# Substitutions in an antibody Fv designed against a flavin reductase

The target was a flavin reductase from Pseudoxanthomonas.

Target sequence (residues cited without a prefix): MSAQAAALPAPETQESPFDARRLRDAFGHFATGVAIVTARGSDDQRLGMTINSLASLSLQPALLLWSIACSSRSHDRFAGEVGHFAIHVLGEHQRALSRQFQQSAQDRFAGLAVVDNAHGVPLLSGCLVRFECATERIVPAGDHSIVIGRVQHIQEHPGEPLLFHRGRFGHFQDAS

Starting Fv (heavy chain H: and light chain L:, each numbered sequentially): VH: DVQLQESGPGLVKPSQSLSLTCTVTGYIIDNDYFWNWIRQFPGNELEWMGYILGSGRTLYNPSLKSRISITRDTSKNQFFLQLNPVTTEDTATYYCARYPTLSLYFDYWGQGTLVTVSA VL: DIKMTQSPSLMSASPGEKVTMTCSASSSVVVVYWYQQKPRSSPKPWIYLTSKLLSGVPARFSGSGSGTSYSLTISSMEAEDAATYYCQQSEDYPWTFGAGTKLEIK

Predicted structure:
Amino acid sequence: MSAQAAALPAPETQESPFDARRLRDAFGHFATGVAIVTARGSDDQRLGMTINSLASLSLQPALLLWSIACSSRSHDRFAGEVGHFAIHVLGEHQRALSRQFQQSAQDRFAGLAVVDNAHGVPLLSGCLVRFECATERIVPAGDHSIVIGRVQHIQEHPGEPLLFHRGRFGHFQDAS
Amino acid sequence: DVQLQESGPGLVKPSQSLSLTCTVTGYIIDNDYFWNWIRQFPGNELEWMGYILGSGRTLYNPSLKSRISITRDTSKNQFFLQLNPVTTEDTATYYCARYPTLSLYFDYWGQGTLVTVSA
Amino acid sequence: DIKMTQSPSLMSASPGEKVTMTCSASSSVVVVYWYQQKPRSSPKPWIYLTSKLLSGVPARFSGSGSGTSYSLTISSMEAEDAATYYCQQSEDYPWTFGAGTKLEIK
Repeated sequence: MSAQAAALPAPETQESPFDARRLRDAFGHFATGVAIVTARGSDDQRLGMTINSLASLSLQPALLLWSIACSSRSHDRFAGEVGHFAIHVLGEHQRALSRQFQQSAQDRFAGLAVVDNAHGVPLLSGCLVRFECATERIVPAGDHSIVIGRVQHIQEHPGEPLLFHRGRFGHFQDAS
Repeated sequence: DVQLQESGPGLVKPSQSLSLTCTVTGYIIDNDYFWNWIRQFPGNELEWMGYILGSGRTLYNPSLKSRISITRDTSKNQFFLQLNPVTTEDTATYYCARYPTLSLYFDYWGQGTLVTVSA
Repeated sequence: DIKMTQSPSLMSASPGEKVTMTCSASSSVVVVYWYQQKPRSSPKPWIYLTSKLLSGVPARFSGSGSGTSYSLTISSMEAEDAATYYCQQSEDYPWTFGAGTKLEIK
């Protein structure tokens, strides 16, 4: 089997290769929770963004991961600058909070009850579960970076998760 | 204008069931607010009893756990309290109240309805 | 359960006096909320997020505190300020109220 010395193919198009919208829509079939990641920047600015990429990683040591697009204005903050962050897994009542951390407003924390932890990380109230983390490792991967966090503290509240599926919010219903 | 209004019997016998209705006007019951029952005892102490979300999810004060049920009827924009069985210690003014999920305080209260539990 | 303890349970003030009442939580909370209740009326939200005044609340009111210790202050008492004031926490459920401070005008 011989390879021809040919010009590199044109950028990926509709069928072969995948276009970005098609691939994103295909990924959207995997239902996720919704979370907010917060941190304190070196300029003392409060940082926060909505994510749906949280996954568990390890029990010993206690690790989780999430990913952030390299094109995000917050990328270099979360994937390089900060050494600590908090992950807030949202309850089904927190759709409005999710949208507040997606907007482009200058103060995403406006009107919220916030306390800082010992590392200056802003902590939000009322979420289903909150993980306070130290940044363990950053792994560049294509157009995203994986942020691996070591879990240092957990706080839980009763409730059911806010879900995200195919670009829509939903809520959990027990199969029984 | 958001308004909440309690209705139901003002007198209930011990060991029977207390049933109240909260009628909401000016806002459609949804998941952006907790929809609560709160009672105020004769000594003026306030007790949060529980909430329901627009989806039907509930959370109850553990002190009332097996006695309380909160339900809703989205077609009538109403939610309901049932407390069963009652004793004379359940005599109180009962309020329904709305609690925004973002700002976390009771922003609208009904007028309250006194329920007396006596033989 | 987080217990909210208000002090004093009853106080009086003359017009123009500064009034301060306290609310303490049995464990740390992030913020507290204050309600004003007059006789035969339901409670009204008054101060939220510890220190922010609801619309229509006179500027003579203020709130402060952190952790387990919070206060409500009236810089200059007016007759219309006579009421019972309740603090409330929503950090942990069950959500709980203090027993109230009844403020009377002399």

All structures and binding outcomes below were computed, and none was measured.

Candidate 1. H:N31Y+L:L49W changed a CDR-H1 residue that grazed E92 and H93 and a CDR-L2 leucine that lay against the G111–A113 loop. The variant showed a large predicted loss of affinity relative to the starting design. No reliable pose emerged. Either aromatic ring may have been too bulky for its site.

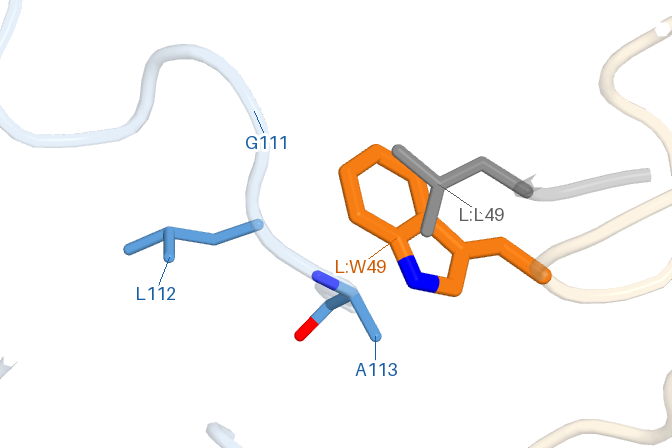
L:L49W beside G111, L112 and A113, with the old side chain in gray, the new one in orange and target residues in blue. Here and below, any dashes link polar atoms that lie close in one sampled model; the text follows the consensus of the predictions, so the two can differ.

Candidate 2. H:L102Y replaced the CDR-H3 leucine resting on the helical residues A96 and L97. It presumably made the binder far inferior to the starting design. The complex could not be modelled with confidence, suggesting that this nonpolar patch accommodated leucine but not a longer, rigid ring with a hydroxyl group.

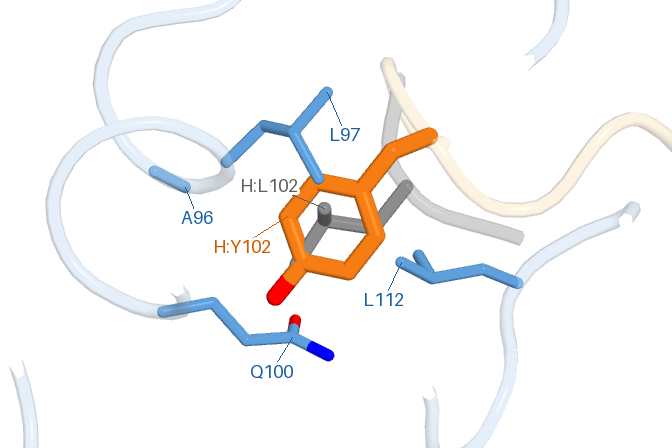
H:L102Y with target residues A96, L97, Q100 and L112.

Candidate 3. In H:S55R+H:T101H+L:L49I, the original serine in CDR-H2 brushed E92 and H171, the CDR-H3 threonine packed on H93 and hydrogen-bonded to its backbone, and the leucine covered G111–A113. The combination seemed to hurt predicted binding badly. The pose was again uncertain. Crowding by arginine or histidine, or the altered branching of isoleucine, could each have contributed.

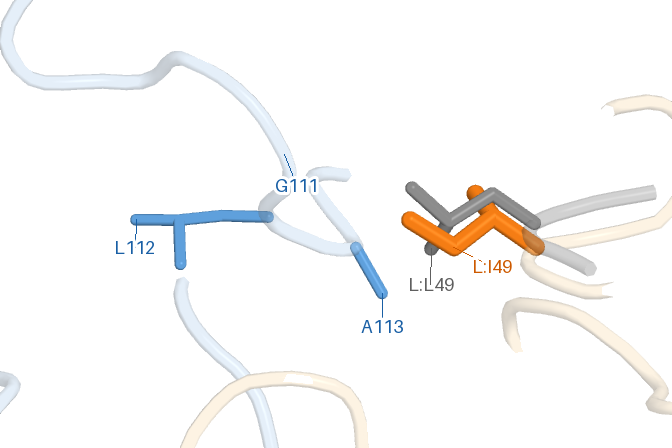
L:L49I with target residues G111, L112 and A113.

Candidate 4. H:R57N shortened a CDR-H2 arginine that formed a salt bridge with E92, lay against E92 and E160, and hydrogen-bonded to the F172 backbone. Predicted binding went up, and this became the best design so far. Asparagine packed on E92 and hydrogen-bonded to it, and H:N31 gained a bond to the same glutamate. A compact polar group may have let both loops settle around E92, outweighing the lost salt bridge.

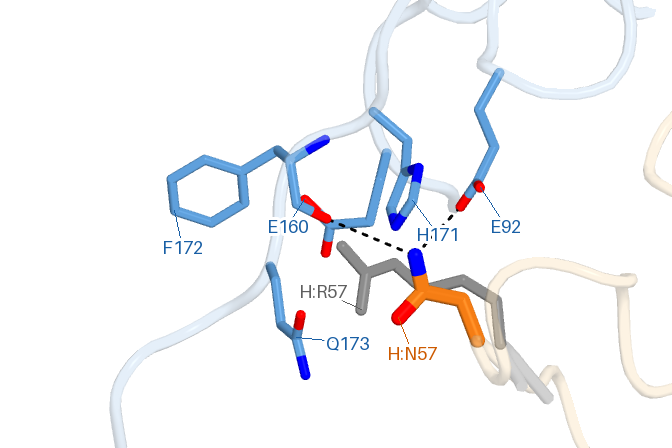
H:R57N with target residues E92, E160, H171, F172 and Q173.

Candidate 5. H:P100N+L:V30T+L:E91I altered a CDR-H3 proline with no steady target contact, a CDR-L1 valine lying along A113–V115, and a CDR-L3 glutamate whose backbone hydrogen-bonded to H157. The result was a predicted affinity gain, and all three substitutions were carried forward. H:N100 remained out of contact, L:T30 retained A113 and V114, and L:I91 only skimmed S125 and H157. Packing of H:L53 on H93 and of H:N57 on E92 lapsed. The contacts did not explain the gain, and no substitution could be credited individually.

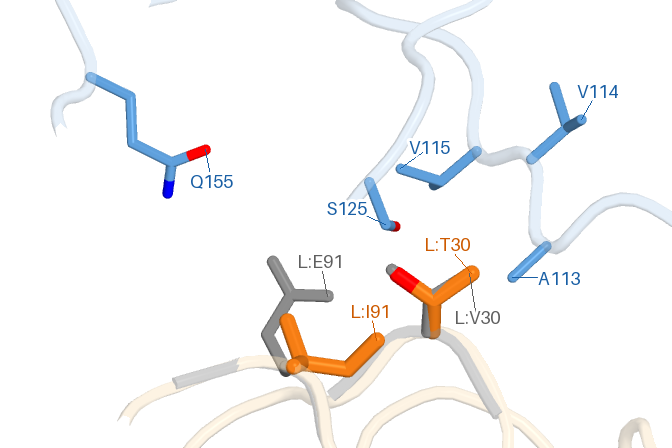
L:V30T and L:E91I with target residues A113, V114, V115, S125 and Q155.

Candidate 6. H:N31H+H:S103G replaced the asparagine now bonded to E92 and a CDR-H3 serine in faint contact with G111. In the model, this left the binder much weaker than the best design so far. Histidine merely brushed R95, glycine stayed marginally in touch with G111, and H:L53 regained H93. The missing E92 bond or a more flexible CDR-H3 may have been responsible.

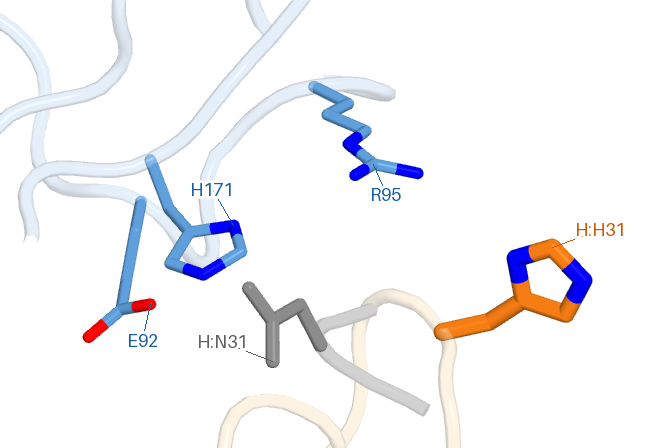
H:N31H with target residues E92, R95 and H171.

Candidate 7. H:D32E lengthened the CDR-H1 aspartate that formed a salt bridge with R95. The change appeared to hurt predicted binding. Glutamate hydrogen-bonded to the A96 backbone instead, and L:V31 lost its packing on A113. Although the charge was conserved, the extra methylene probably put the carboxylate out of register with R95.

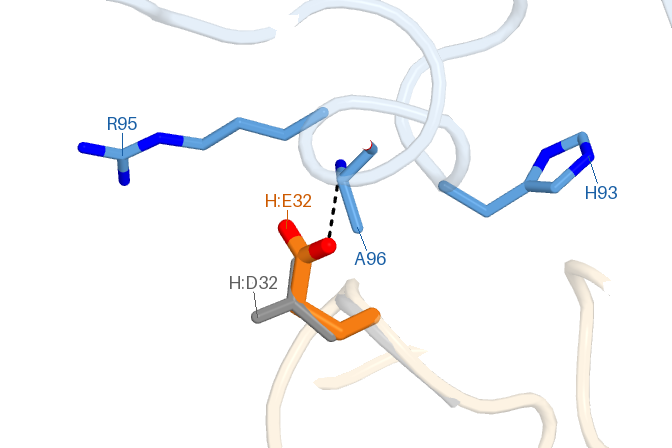
H:D32E with target residues H93, R95 and A96.

Candidate 8. H:L53I+H:N57T changed two CDR-H2 residues at E92, the leucine packing on it and the asparagine hydrogen-bonding to it. Computed binding went down. Both replacements kept those roles, but the H:N31 bond to E92 and the L:V31 contact with A113 disappeared. Branching close to the backbone at either position may have shifted the binder slightly.

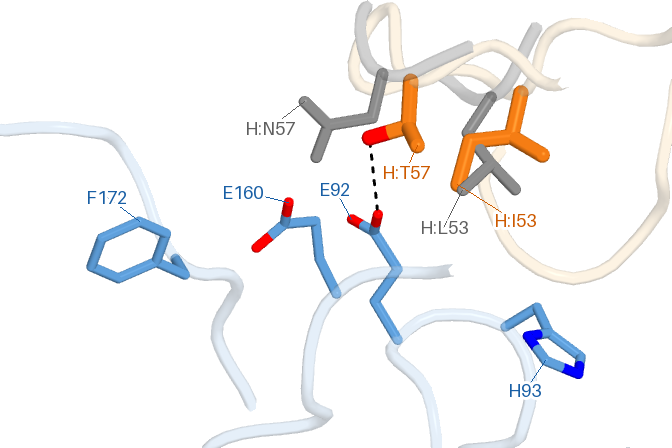
H:N57T and H:L53I with target residues E92, H93, E160 and F172.

Candidate 9. H:L104K put a charge on a CDR-H3 position that lightly touched A113 and S125. A large loss of affinity was predicted. Lysine packed on S125 and hydrogen-bonded to its backbone, while L:T30 lost A113. The new bond probably could not repay the cost of partly burying a charge with no acidic partner.

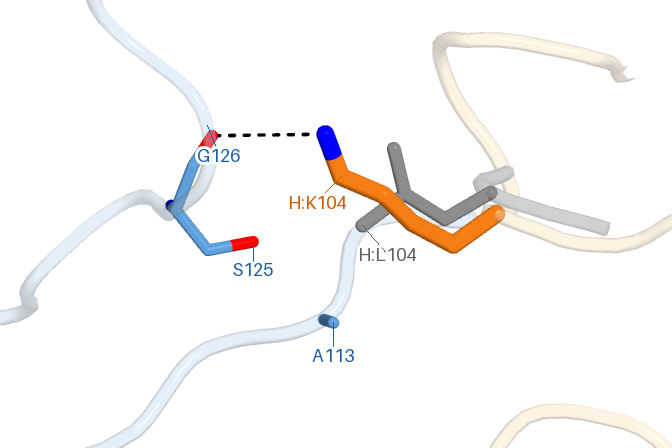
H:L104K with target residues A113, S125 and G126.

Candidate 10. H:T101N+L:L49F replaced the threonine bonded to the H93 backbone and the leucine resting on G111 and A113. The binder was expected to be far inferior to the best design so far. No dependable pose was obtained. Asparagine may have missed the backbone bond, or phenylalanine may have crowded the loop.

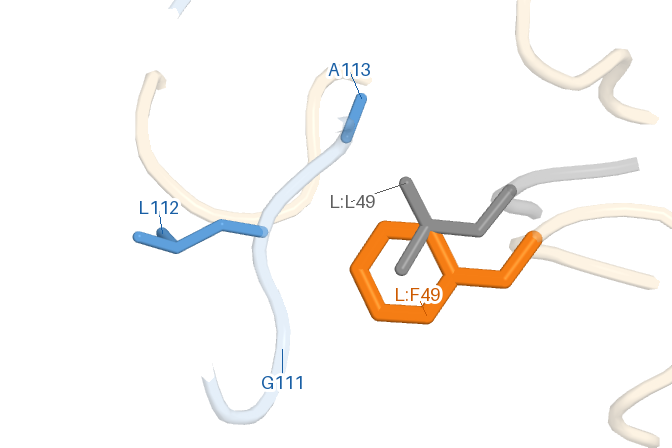
L:L49F with target residues G111, L112 and A113.

Candidate 11. H:F34D exchanged a CDR-H1 ring that packed on H93 for a small acid. It seemed to help predicted binding and gave the new best design so far. Aspartate kept the packing and added a hydrogen bond to H93. H:Y51 and H:L53 also closed on that histidine, and H:N57 packed on E92 again. The smaller side chain likely gave the imidazole a polar partner while making room for its neighbours.

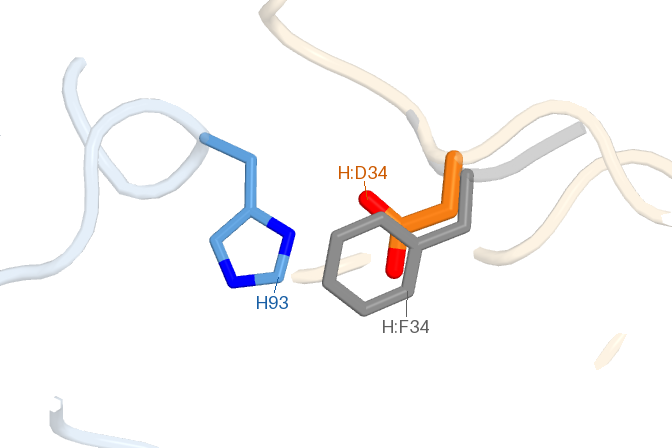
H:F34D with target residue H93.

Candidate 12. H:Y51H replaced the CDR-H2 tyrosine that had just come to rest on H93. Modelled binding went down. Histidine made no lasting target contact, probably because its shorter side chain fell short of H93.

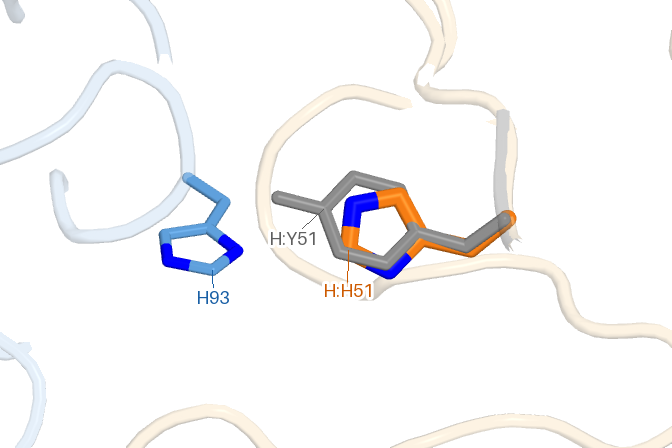
H:Y51H with target residue H93.

Candidate 13. H:L104W+L:L49F enlarged two leucines, the first grazing A113 and S125 and the second covering G111–A113. The pair gave a large predicted drop in affinity. The binder could not be placed confidently. Both positions faced A113, where there may have been too little room for either ring or for both together.

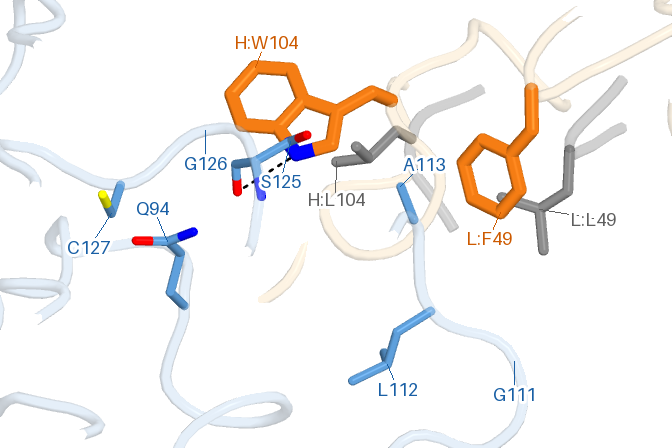
L:L49F and H:L104W with target residues including G111–A113 and S125–C127.

Candidate 14. H:L59I changed the CDR-H2 leucine lying against P158. It presumably left the binder on par with the best design so far, and it was not retained. Isoleucine also packed on P158, while L:D92 gained a hydrogen bond to H157 and H:Y51 lost H93. The proline apparently accepted either aliphatic shape.

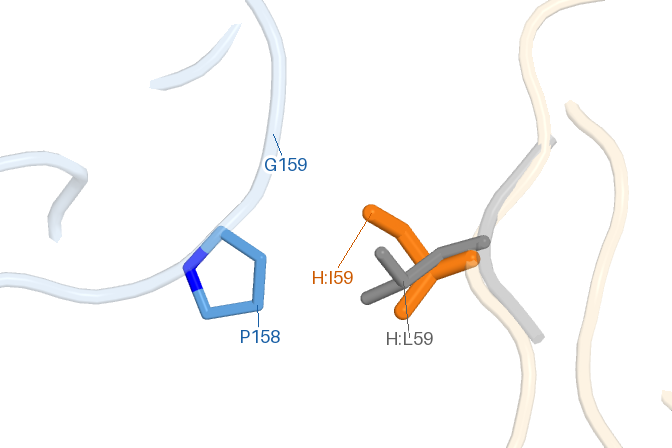
H:L59I with target residues P158 and G159.

Candidate 15. H:Y99L+L:L54E altered positions in CDR-H3 and CDR-L2, neither of which touched the target consistently. The pair appeared to help predicted binding, and both substitutions were kept. The new residues also stayed out of contact, but H:L104 now packed on S125 and H:Y51 left H93. The benefit was probably indirect, perhaps through loop positioning, and could not be assigned to either change.

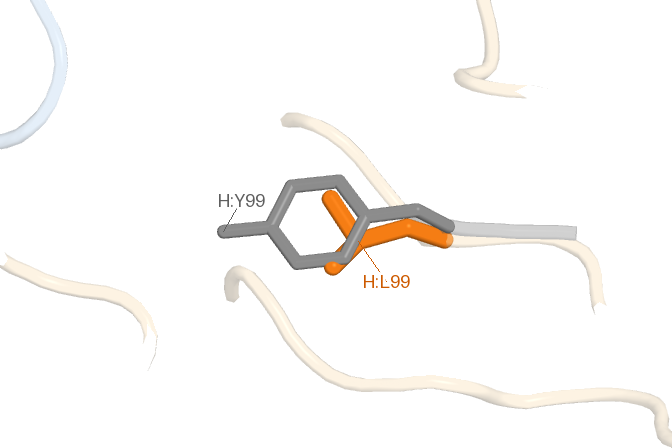
H:Y99L, with no target residue near enough to be drawn.

Candidate 16. H:D34L+L:I91L replaced the aspartate that packed on and hydrogen-bonded to H93, and the isoleucine whose backbone by then bonded to H157. Predicted binding fell. H:L34 kept only the packing, L:L91 preserved the backbone bond, and H:D32 gained a salt bridge with R99. Loss of the H93 hydrogen bond was the likelier cause, consistent with candidate 11, although it was not tested alone.

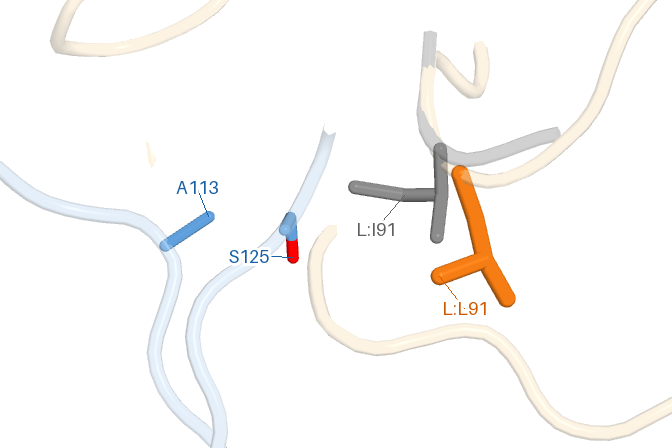
L:I91L with target residues A113 and S125.

Candidate 15 was the best design overall. It carried H:F34D+H:R57N+H:Y99L+H:P100N+L:V30T+L:E91I+L:L54E, had a confidently modelled interface, and was predicted to bind far better than the starting design.

Final sequence: VH: DVQLQESGPGLVKPSQSLSLTCTVTGYIIDNDYDWNWIRQFPGNELEWMGYILGSGNTLYNPSLKSRISITRDTSKNQFFLQLNPVTTEDTATYYCARLNTLSLYFDYWGQGTLVTVSA VL: DIKMTQSPSLMSASPGEKVTMTCSASSSVTVVYWYQQKPRSSPKPWIYLTSKLESGVPARFSGSGSGTSYSLTISSMEAEDAATYYCQQSIDYPWTFGAGTKLEIK

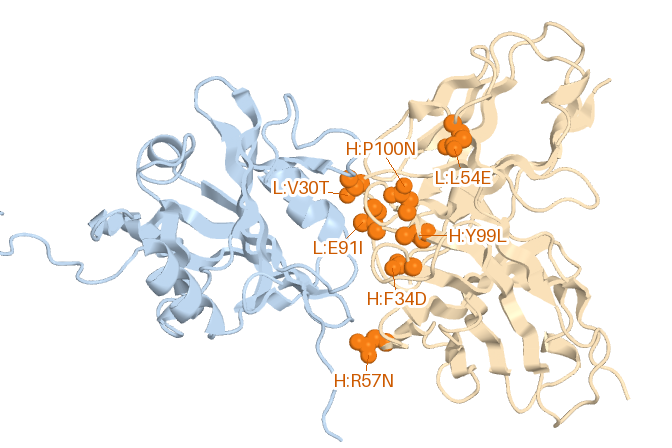
The final complex, with the target in pale blue, the binder in pale orange and side chains that differ from the start as orange spheres.

The predictions favored short polar side chains around E92, H93 and R95. Aspartate at H:34 and threonine at H:101 hydrogen-bonded to H93, serine at H:55 and asparagine at H:57 bonded to E92, and aspartate at H:32 paired with R95. H:L53 packed across E92 and H93, and tyrosine was preferred to histidine at H:51.

Elsewhere they favored mostly aliphatic groups of moderate size: H:L102 on A96, L97 and L112, L:L49 on G111–A113, H:L104 on S125, and L:T30 and L:V31 along A113–V115. Leucine or isoleucine served at H:59 against P158, beside CDR-L3 contacts with H157.

The predictions argued against tyrosine at H:102, lysine at H:104 and a longer acid at H:32, and against keeping arginine at H:57 or phenylalanine at H:34. Every candidate that changed L:L49 or H:T101 lost its modelled pose, although neither position was varied alone.